Client: The target is an NADH dehydrogenase subunit from Methanospirillum, possibly just one domain of it: MRKEGQETIEVTLQTLASEVQKQKDIGSRLVQICCARIGDDFELHYSFEHVDQDQKFKFVDLKLITDAGSPINSITGIYFAAFGYENEISDLYGLKIQGNLLDFKGTFITTSIPYPFGKPTVAKKEGA
The starting minibinder has 64 residues: QRLYRRVMREAREARAELAKRNSEKAEILLEILEKFMKYVEENDLSEDELRQAASQMFRPVRAQ

Co-folded model of the target and the binder:
Amino acid sequence: MRKEGQETIEVTLQTLASEVQKQKDIGSRLVQICCARIGDDFELHYSFEHVDQDQKFKFVDLKLITDAGSPINSITGIYFAAFGYENEISDLYGLKIQGNLLDFKGTFITTSIPYPFGKPTVAKKEGA
Amino acid sequence: QRLYRRVMREAREARAELAKRNSEKAEILLEILEKFMKYVEENDLSEDELRQAASQMFRPVRAQ
């Protein structure tokens, strides 16, 4: 009985905000946002959880695959606490996340070399 | 709301410390801290989201 309650929904740059809003509307909390480099592209996971009417946790993963040059709309207008995850991802990977309500402009992670090698190869302690 | 009062007290203390540092970095952080405090004051964040936001604001450099 441990395999149910997890769902992955593939989203695009254009559908991300609406799918995040659906999570807000059902009372989900934002768990985290993480990013992995896949070749020349990036795979982002926006993770949410909520408790259904049966008192069971349901986990939803919104999966976005994008490239380095395409701006990503911030979700801080829907989930304020996303600001830190978005700043961290931008600092580590150089992705362009637009509209973050608390944009640290590359200073969120104190490192000696922002965007090591132009592509993130120095992992920030993997928490995801 | 005891979490709210604690978060805002810590924010005010951080603001006071940053104000002592006459540096460009401190100036940037002060601006962001003011935006954080204004948002939290003007919006009714759940306890979970407030805790999550505060943990990102005050401990971005090291995890304990």

Where do they meet?

Consultant: The binder's second and third helices cover a largely hydrophobic patch that includes the target's Phe80, Ala81, Phe83, Leu101, Leu102 and Phe104. The target's Lys24 and Arg29 offer positive charges nearby. All the structures here, and all judgments of whether binding rises, falls or holds, come from computation rather than measurement.

Client: How would you classify the effect of Asp48Glu/Glu49Asp/Pro60His on binding: increased, decreased or unchanged?

Consultant: Predicted to increase, so this becomes the baseline. All three edits lie in the third helix. Glu48 reaches the target's Arg29, which Asp48 only grazed. Asp49 keeps the salt bridge to the target's Lys24 but gives up hydrogen bonds to its backbone. His60 meets the target's Phe104 and Phe108, where proline contributed almost nothing. The binder also shifts and sheds some other contacts, so no single edit can take the credit.

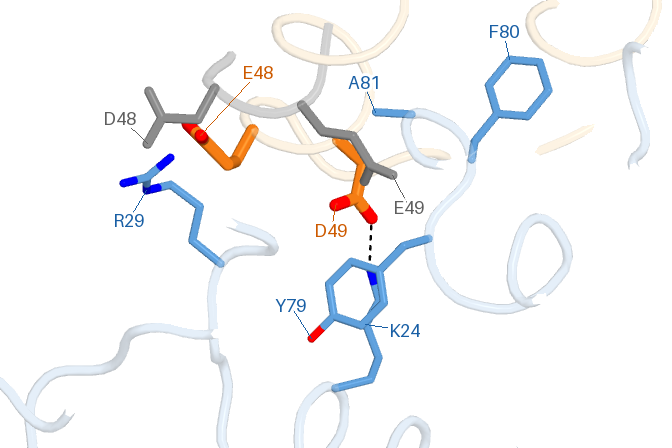
Glu49Asp and Asp48Glu near the target's Lys24, Arg29 and Phe80, with old side chains gray, new ones orange and target residues blue. Dashes in these pictures mark polar contacts in a single prediction; a bond that most other predictions lack is treated as absent in the text.

Client: Does Lys25Arg leave affinity intact?

Consultant: No, predicted affinity drops, and the baseline stays. Lys25, in the second helix, only brushes the target's Thr110, while arginine donates a hydrogen bond to the backbone of the target's Thr107. That apparent gain doesn't explain the decline.

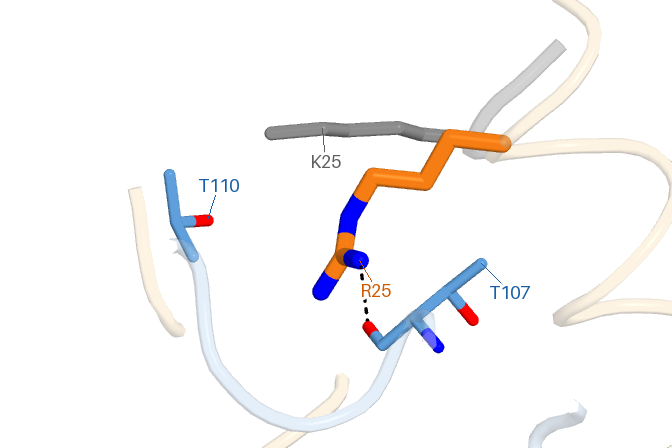
Lys25Arg with the target's Thr107 and Thr110.

Client: Is Asp49Gly a neutral change?

Consultant: No, it's predicted to be strongly detrimental. The salt bridge to the target's Lys24 disappears, leaving only a faint touch on its Ala81. Glycine has no side chain to offer the target and also tends to destabilize helices, and either could contribute.

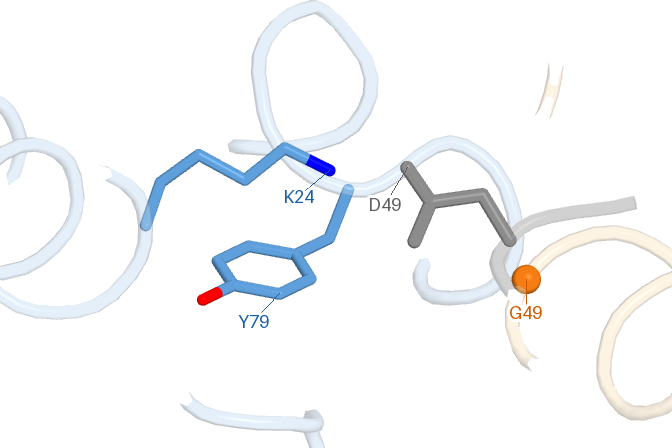
Asp49Gly with the target's Lys24 and Tyr79.

Client: Does Tyr39Met increase binding, decrease it or leave it unchanged?

Consultant: It decreases modelled binding. Tyr39, in the second helix, rests against the target's Phe80 and Leu101, and methionine reaches both as well. The difference may lie in how closely each fits, but the contacts don't settle it.

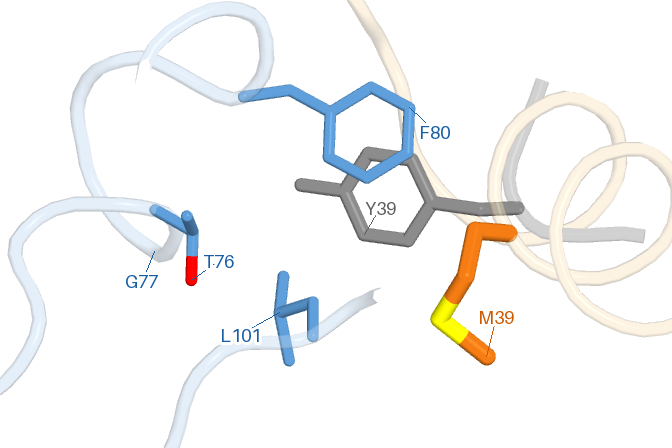
Tyr39Met with the target's Phe80 and Leu101.

Client: Is affinity preserved with Leu45Phe?

Consultant: No, it's expected to fall. Position 45, in the loop between the second and third helices, touches the target's Phe80 with either side chain. The binder's Tyr39 even gains a contact with the target's Leu102, so there is no obvious cause for the loss.

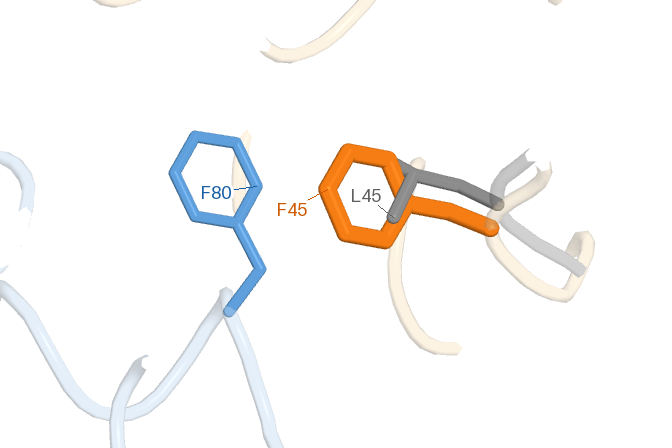
Leu45Phe beside the target's Phe80.

Client: Is Tyr39Phe neutral as far as binding goes?

Consultant: No, it's highly detrimental in the prediction. Only a hydroxyl is removed, and the ring still lies against the target's Phe80 and Leu101. The contacts leave such a large penalty unexplained.

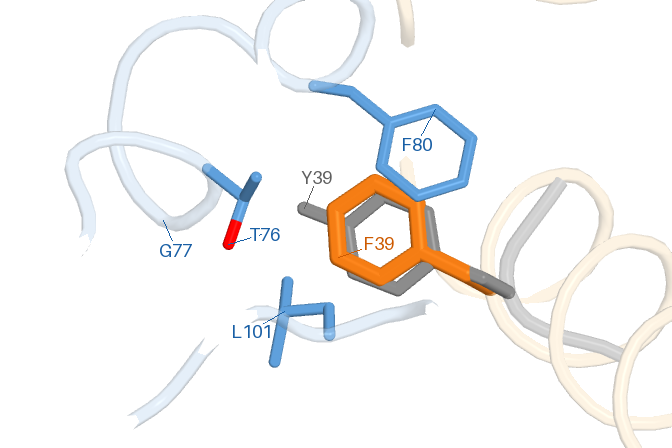
Tyr39Phe with the target's Phe80 and Leu101.

Client: How do you classify Leu45Asn?

Consultant: Predicted binding is decreased. Asparagine hardly reaches the target's Phe80, and the binder's Asp49 loses its salt bridge to the target's Lys24. A short polar side chain is probably a poor substitute for leucine against an aromatic ring.

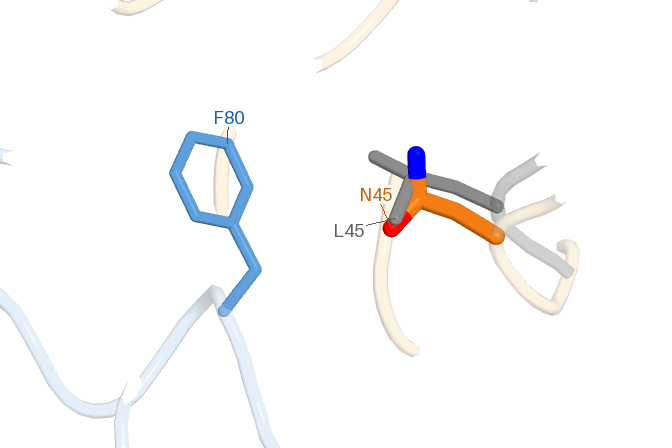
Leu45Asn beside the target's Phe80.

Client: Does Ile28Phe leave affinity intact?

Consultant: It actually raises predicted affinity, and this design becomes the baseline. Ile28, in the second helix, only skims the target's Phe104 and Thr107. Phenylalanine extends far enough to settle against the target's Phe104 and Lys105, plausibly burying more nonpolar surface. The gain comes despite the loss of the salt bridge between the binder's Asp49 and the target's Lys24.

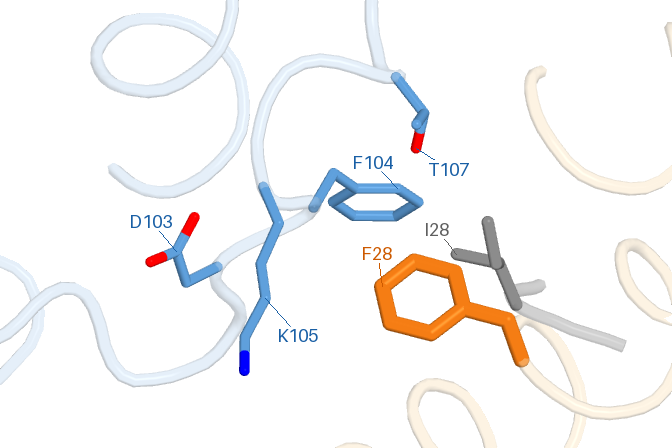
Ile28Phe with the target's Phe104, Lys105 and Thr107.

Client: Is Phe36Tyr/Leu45Tyr/Gln56Glu a neutral combination?

Consultant: Yes, about neutral in the model, so the baseline stays. Tyr36, in the second helix, retains the target's Phe80 and Leu102, and Tyr45 retains Phe80. Glu56, in the third helix, still touches the target's Phe83 but lacks glutamine's hydrogen bonds to the backbone of Ala81 and Gly84. Individual gains and losses could be cancelling.

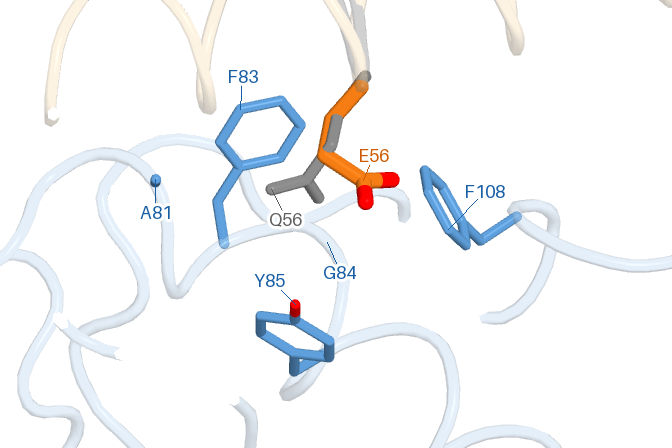
Gln56Glu with the target's Ala81, Phe83 and Gly84.

Client: Is binding increased, decreased or unchanged by Asp49Tyr?

Consultant: Sharply decreased, by prediction. In the current baseline, Asp49 sits against the target's Tyr79 and Phe80 and hydrogen bonds to the backbone of Phe80 and Ala81. Tyrosine loses those bonds, reaching instead to the target's Arg29 and the backbone of Leu30. The binder's Leu45 also leaves the target's Phe80. Together with the glycine result, this suggests the spot suits a compact polar side chain.

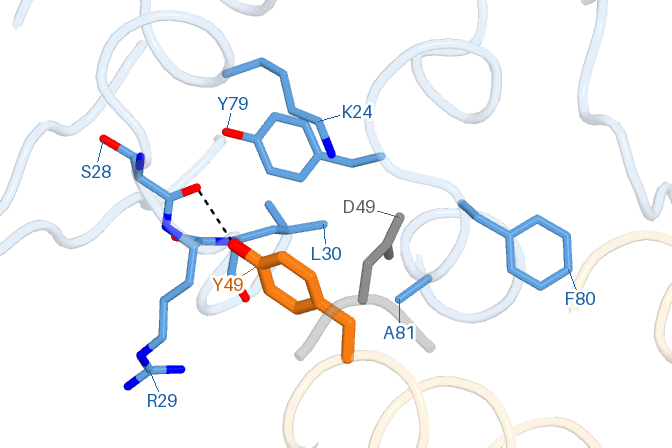
Asp49Tyr with the target's Arg29, Leu30, Tyr79, Phe80 and Ala81.

Client: Does affinity hold up with His60Tyr?

Consultant: No, computed affinity drops. Tyrosine keeps histidine's contacts with the target's Phe104 and Phe108 and adds hydrogen bonds to its Thr107, including the backbone. Those bonds may not repay the cost of burying polar groups or fitting a larger ring, though that is conjecture.

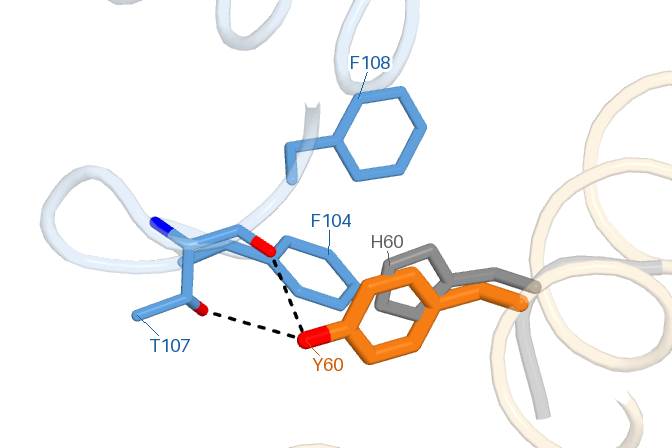
His60Tyr with the target's Phe104, Thr107 and Phe108.

Client: Is Ala53Leu a neutral edit?

Consultant: No, it's predicted to be very detrimental. Ala53, in the third helix, nestles against the target's Phe80 and Ala81. Leucine reaches the target's Phe83 too, but the binder's Phe36 and Leu45 both lose Phe80, and its Asp49 loses the target's Tyr79. The extra bulk seems to wedge the surfaces apart.

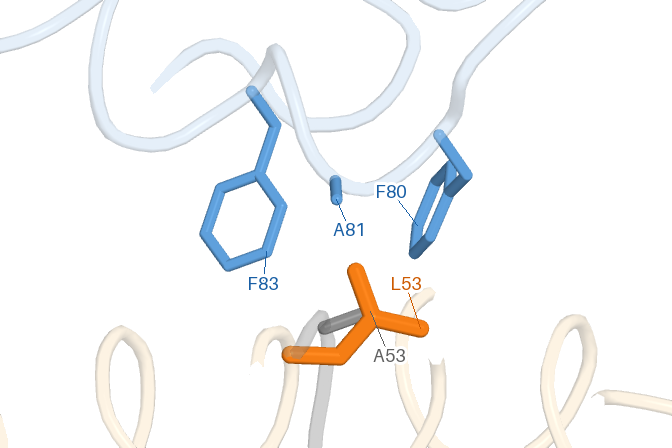
Ala53Leu with the target's Phe80, Ala81 and Phe83.

Client: Which class does Gln52Leu fall into?

Consultant: Predicted binding is essentially unchanged, and the edit isn't kept. Gln52, in the third helix, touches the target's Ala81 and hydrogen bonds to the backbone of its Leu30. Leucine trades that bond for nonpolar contact with the target's Leu30 and Tyr85, apparently an even exchange. The binder's Glu48 also loses a salt bridge to the target's Arg29.

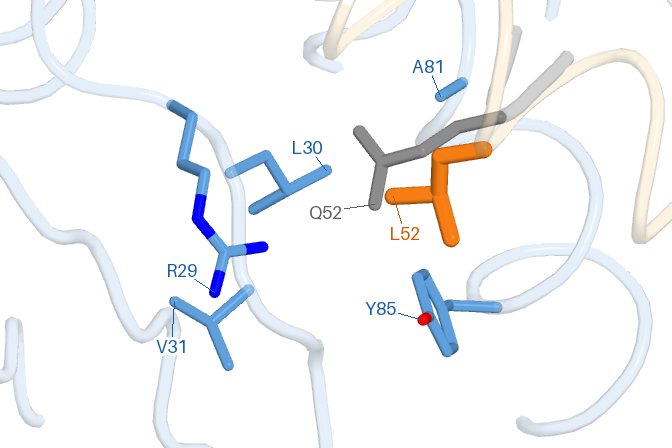
Gln52Leu with the target's Leu30, Ala81 and Tyr85.

Client: Does Gln56His leave affinity intact?

Consultant: Yes, modelled affinity is about the same, and the baseline stands. Histidine gives up glutamine's backbone hydrogen bonds but lies across the target's Ala81, Phe83, Gly84 and Tyr85. The broader contact may compensate, although the binder's Met57 slips off the target's Phe83.

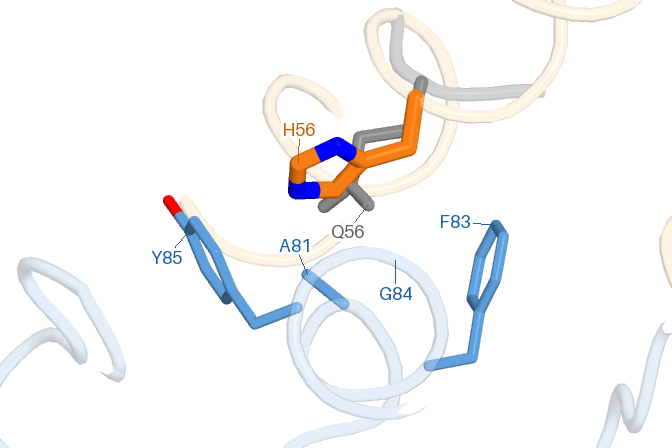
Gln56His with the target's Ala81, Phe83, Gly84 and Tyr85.

Client: Is Tyr39Met/Leu45Tyr/His60Phe neutral for binding?

Consultant: No, it's expected to be detrimental. Met39 keeps the target's Phe80 but loses its Leu101, while Tyr45 and Phe60 keep their predecessors' partners. Tyr39Met was unfavorable alone on an earlier baseline and may contribute here, but the three effects can't be separated.

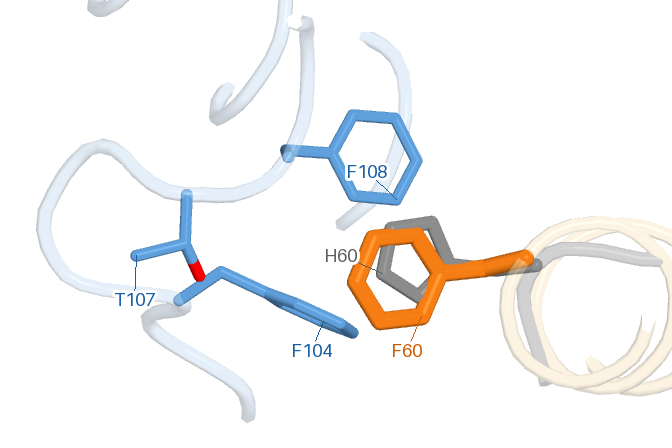
His60Phe with the target's Phe104, Thr107 and Phe108.

Client: How would you classify the effect of Gln56Ile?

Consultant: Predicted binding is increased, making this the new baseline. Isoleucine stays against the target's Phe83 without the backbone hydrogen bonds to Ala81 and Gly84. Elsewhere, the binder's Gln52 gains a hydrogen bond to the target's Tyr85, while its Glu48 loses the salt bridge to the target's Arg29. A nonpolar side chain may suit Phe83 better than the polar ones seen here, and the backbone bonds look dispensable.

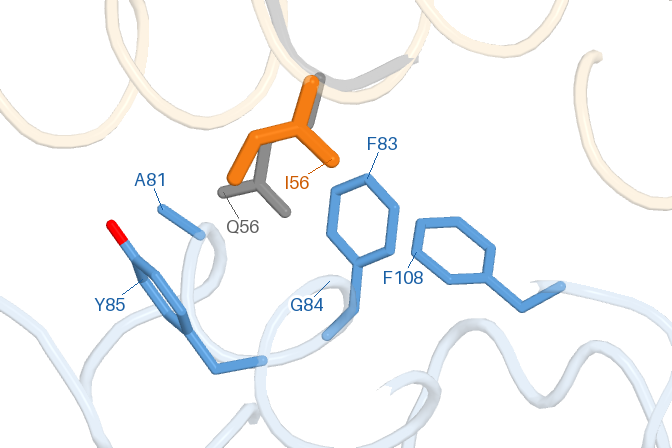
Gln56Ile with the target's Ala81, Phe83, Gly84 and Tyr85.

Client: Is affinity maintained with Tyr39Ile?

Consultant: Yes, predicted affinity is roughly intact, though the edit isn't carried forward. Isoleucine meets the target's Phe80 and Leu101 as tyrosine does, and the binder's Met57 picks up the target's Phe104. So neither the ring nor the hydroxyl appears essential on this baseline. Why methionine and phenylalanine fared worse earlier remains unclear.

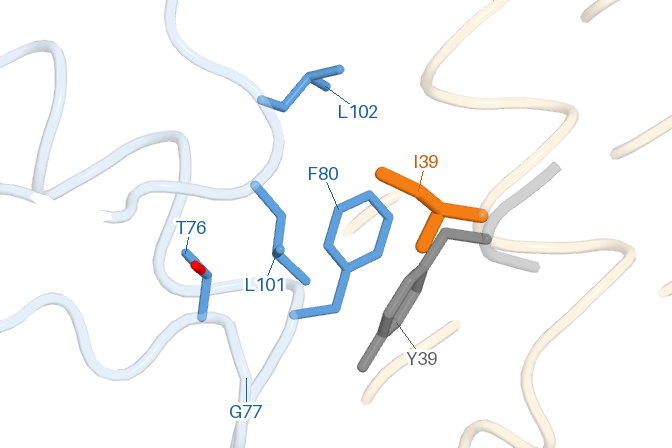
Tyr39Ile with the target's Phe80, Leu101 and Leu102.

Client: Is Leu45Phe neutral on this baseline?

Consultant: Yes, about neutral by computation, so leucine stays. Phenylalanine again touches the target's Phe80, while the binder's Tyr39 gains the target's Leu102 and its Met57 gains the target's Phe104. The same edit was unfavorable before Phe28 and Ile56 arrived, so its effect seems to depend on the surrounding design.

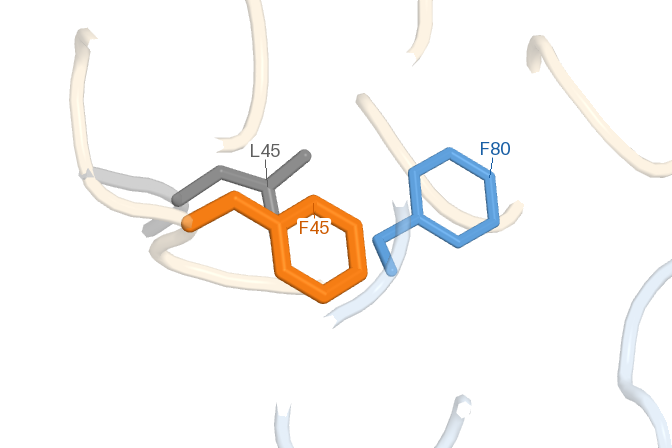
Leu45Phe next to the target's Phe80.

Client: Does Gln52Tyr increase binding, decrease it or leave it unchanged?

Consultant: The prediction is a large decrease. Tyrosine keeps the target's Ala81 but loses the hydrogen bonds to its Leu30 backbone and Tyr85. The binder's Asp49 also loses the target's Tyr79 and Phe80, and new contacts with the target's Phe108 don't make up for it. Since leucine was tolerated without hydrogen bonding, the ring's bulk is the likelier problem.

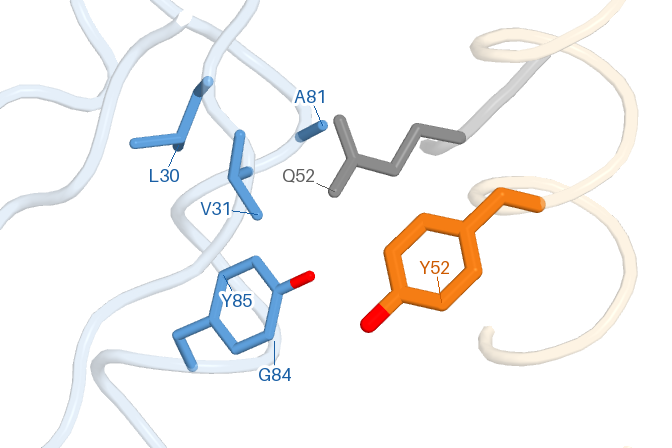
Gln52Tyr with the target's Leu30, Ala81 and Tyr85.

Client: Which design comes out best overall?

Consultant: The one carrying Ile28Phe/Asp48Glu/Glu49Asp/Gln56Ile/Pro60His. It is predicted to bind far better than the start, and its interface is modelled with confidence. Its sequence is: QRLYRRVMREAREARAELAKRNSEKAEFLLEILEKFMKYVEENDLSEEDLRQAASIMFRHVRAQ

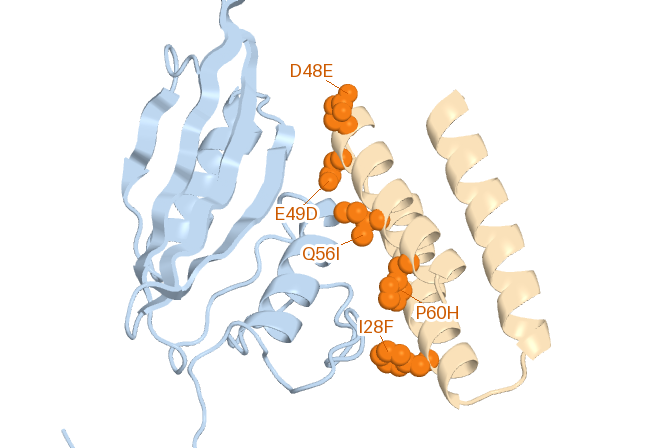
The final complex, with the target pale blue, the binder pale orange and side chains that differ from the start as orange spheres.

Client: What does this target want from a binder?

Consultant: The predictions favor close nonpolar coverage of its exposed rings. The binder's Phe28, Leu29, Ile32 and His60 surround the target's Phe104, and its Phe36, Tyr39 and Leu45 gather around the target's Phe80. Its Ile56 and Met57 cover the target's Phe83. The clearest single gains come from an aromatic side chain at binder position 28 and a branched nonpolar one at 56.

Near the target's Ala81, the predictions favor restraint in size: alanine at binder position 53, aspartate at 49 to meet the target's backbone, and glutamine or leucine at 52. They prefer tyrosine or isoleucine at 39, a hydrophobic residue at 45 and histidine over tyrosine at 60.

They argue against bulky replacements at 49, 52 and 53, glycine at 49, asparagine at 45, and phenylalanine or methionine at 39. Extra hydrogen bonds to the target's Thr107 bring no predicted benefit from either 25 or 60, and the salt bridges can be lost in designs that improve.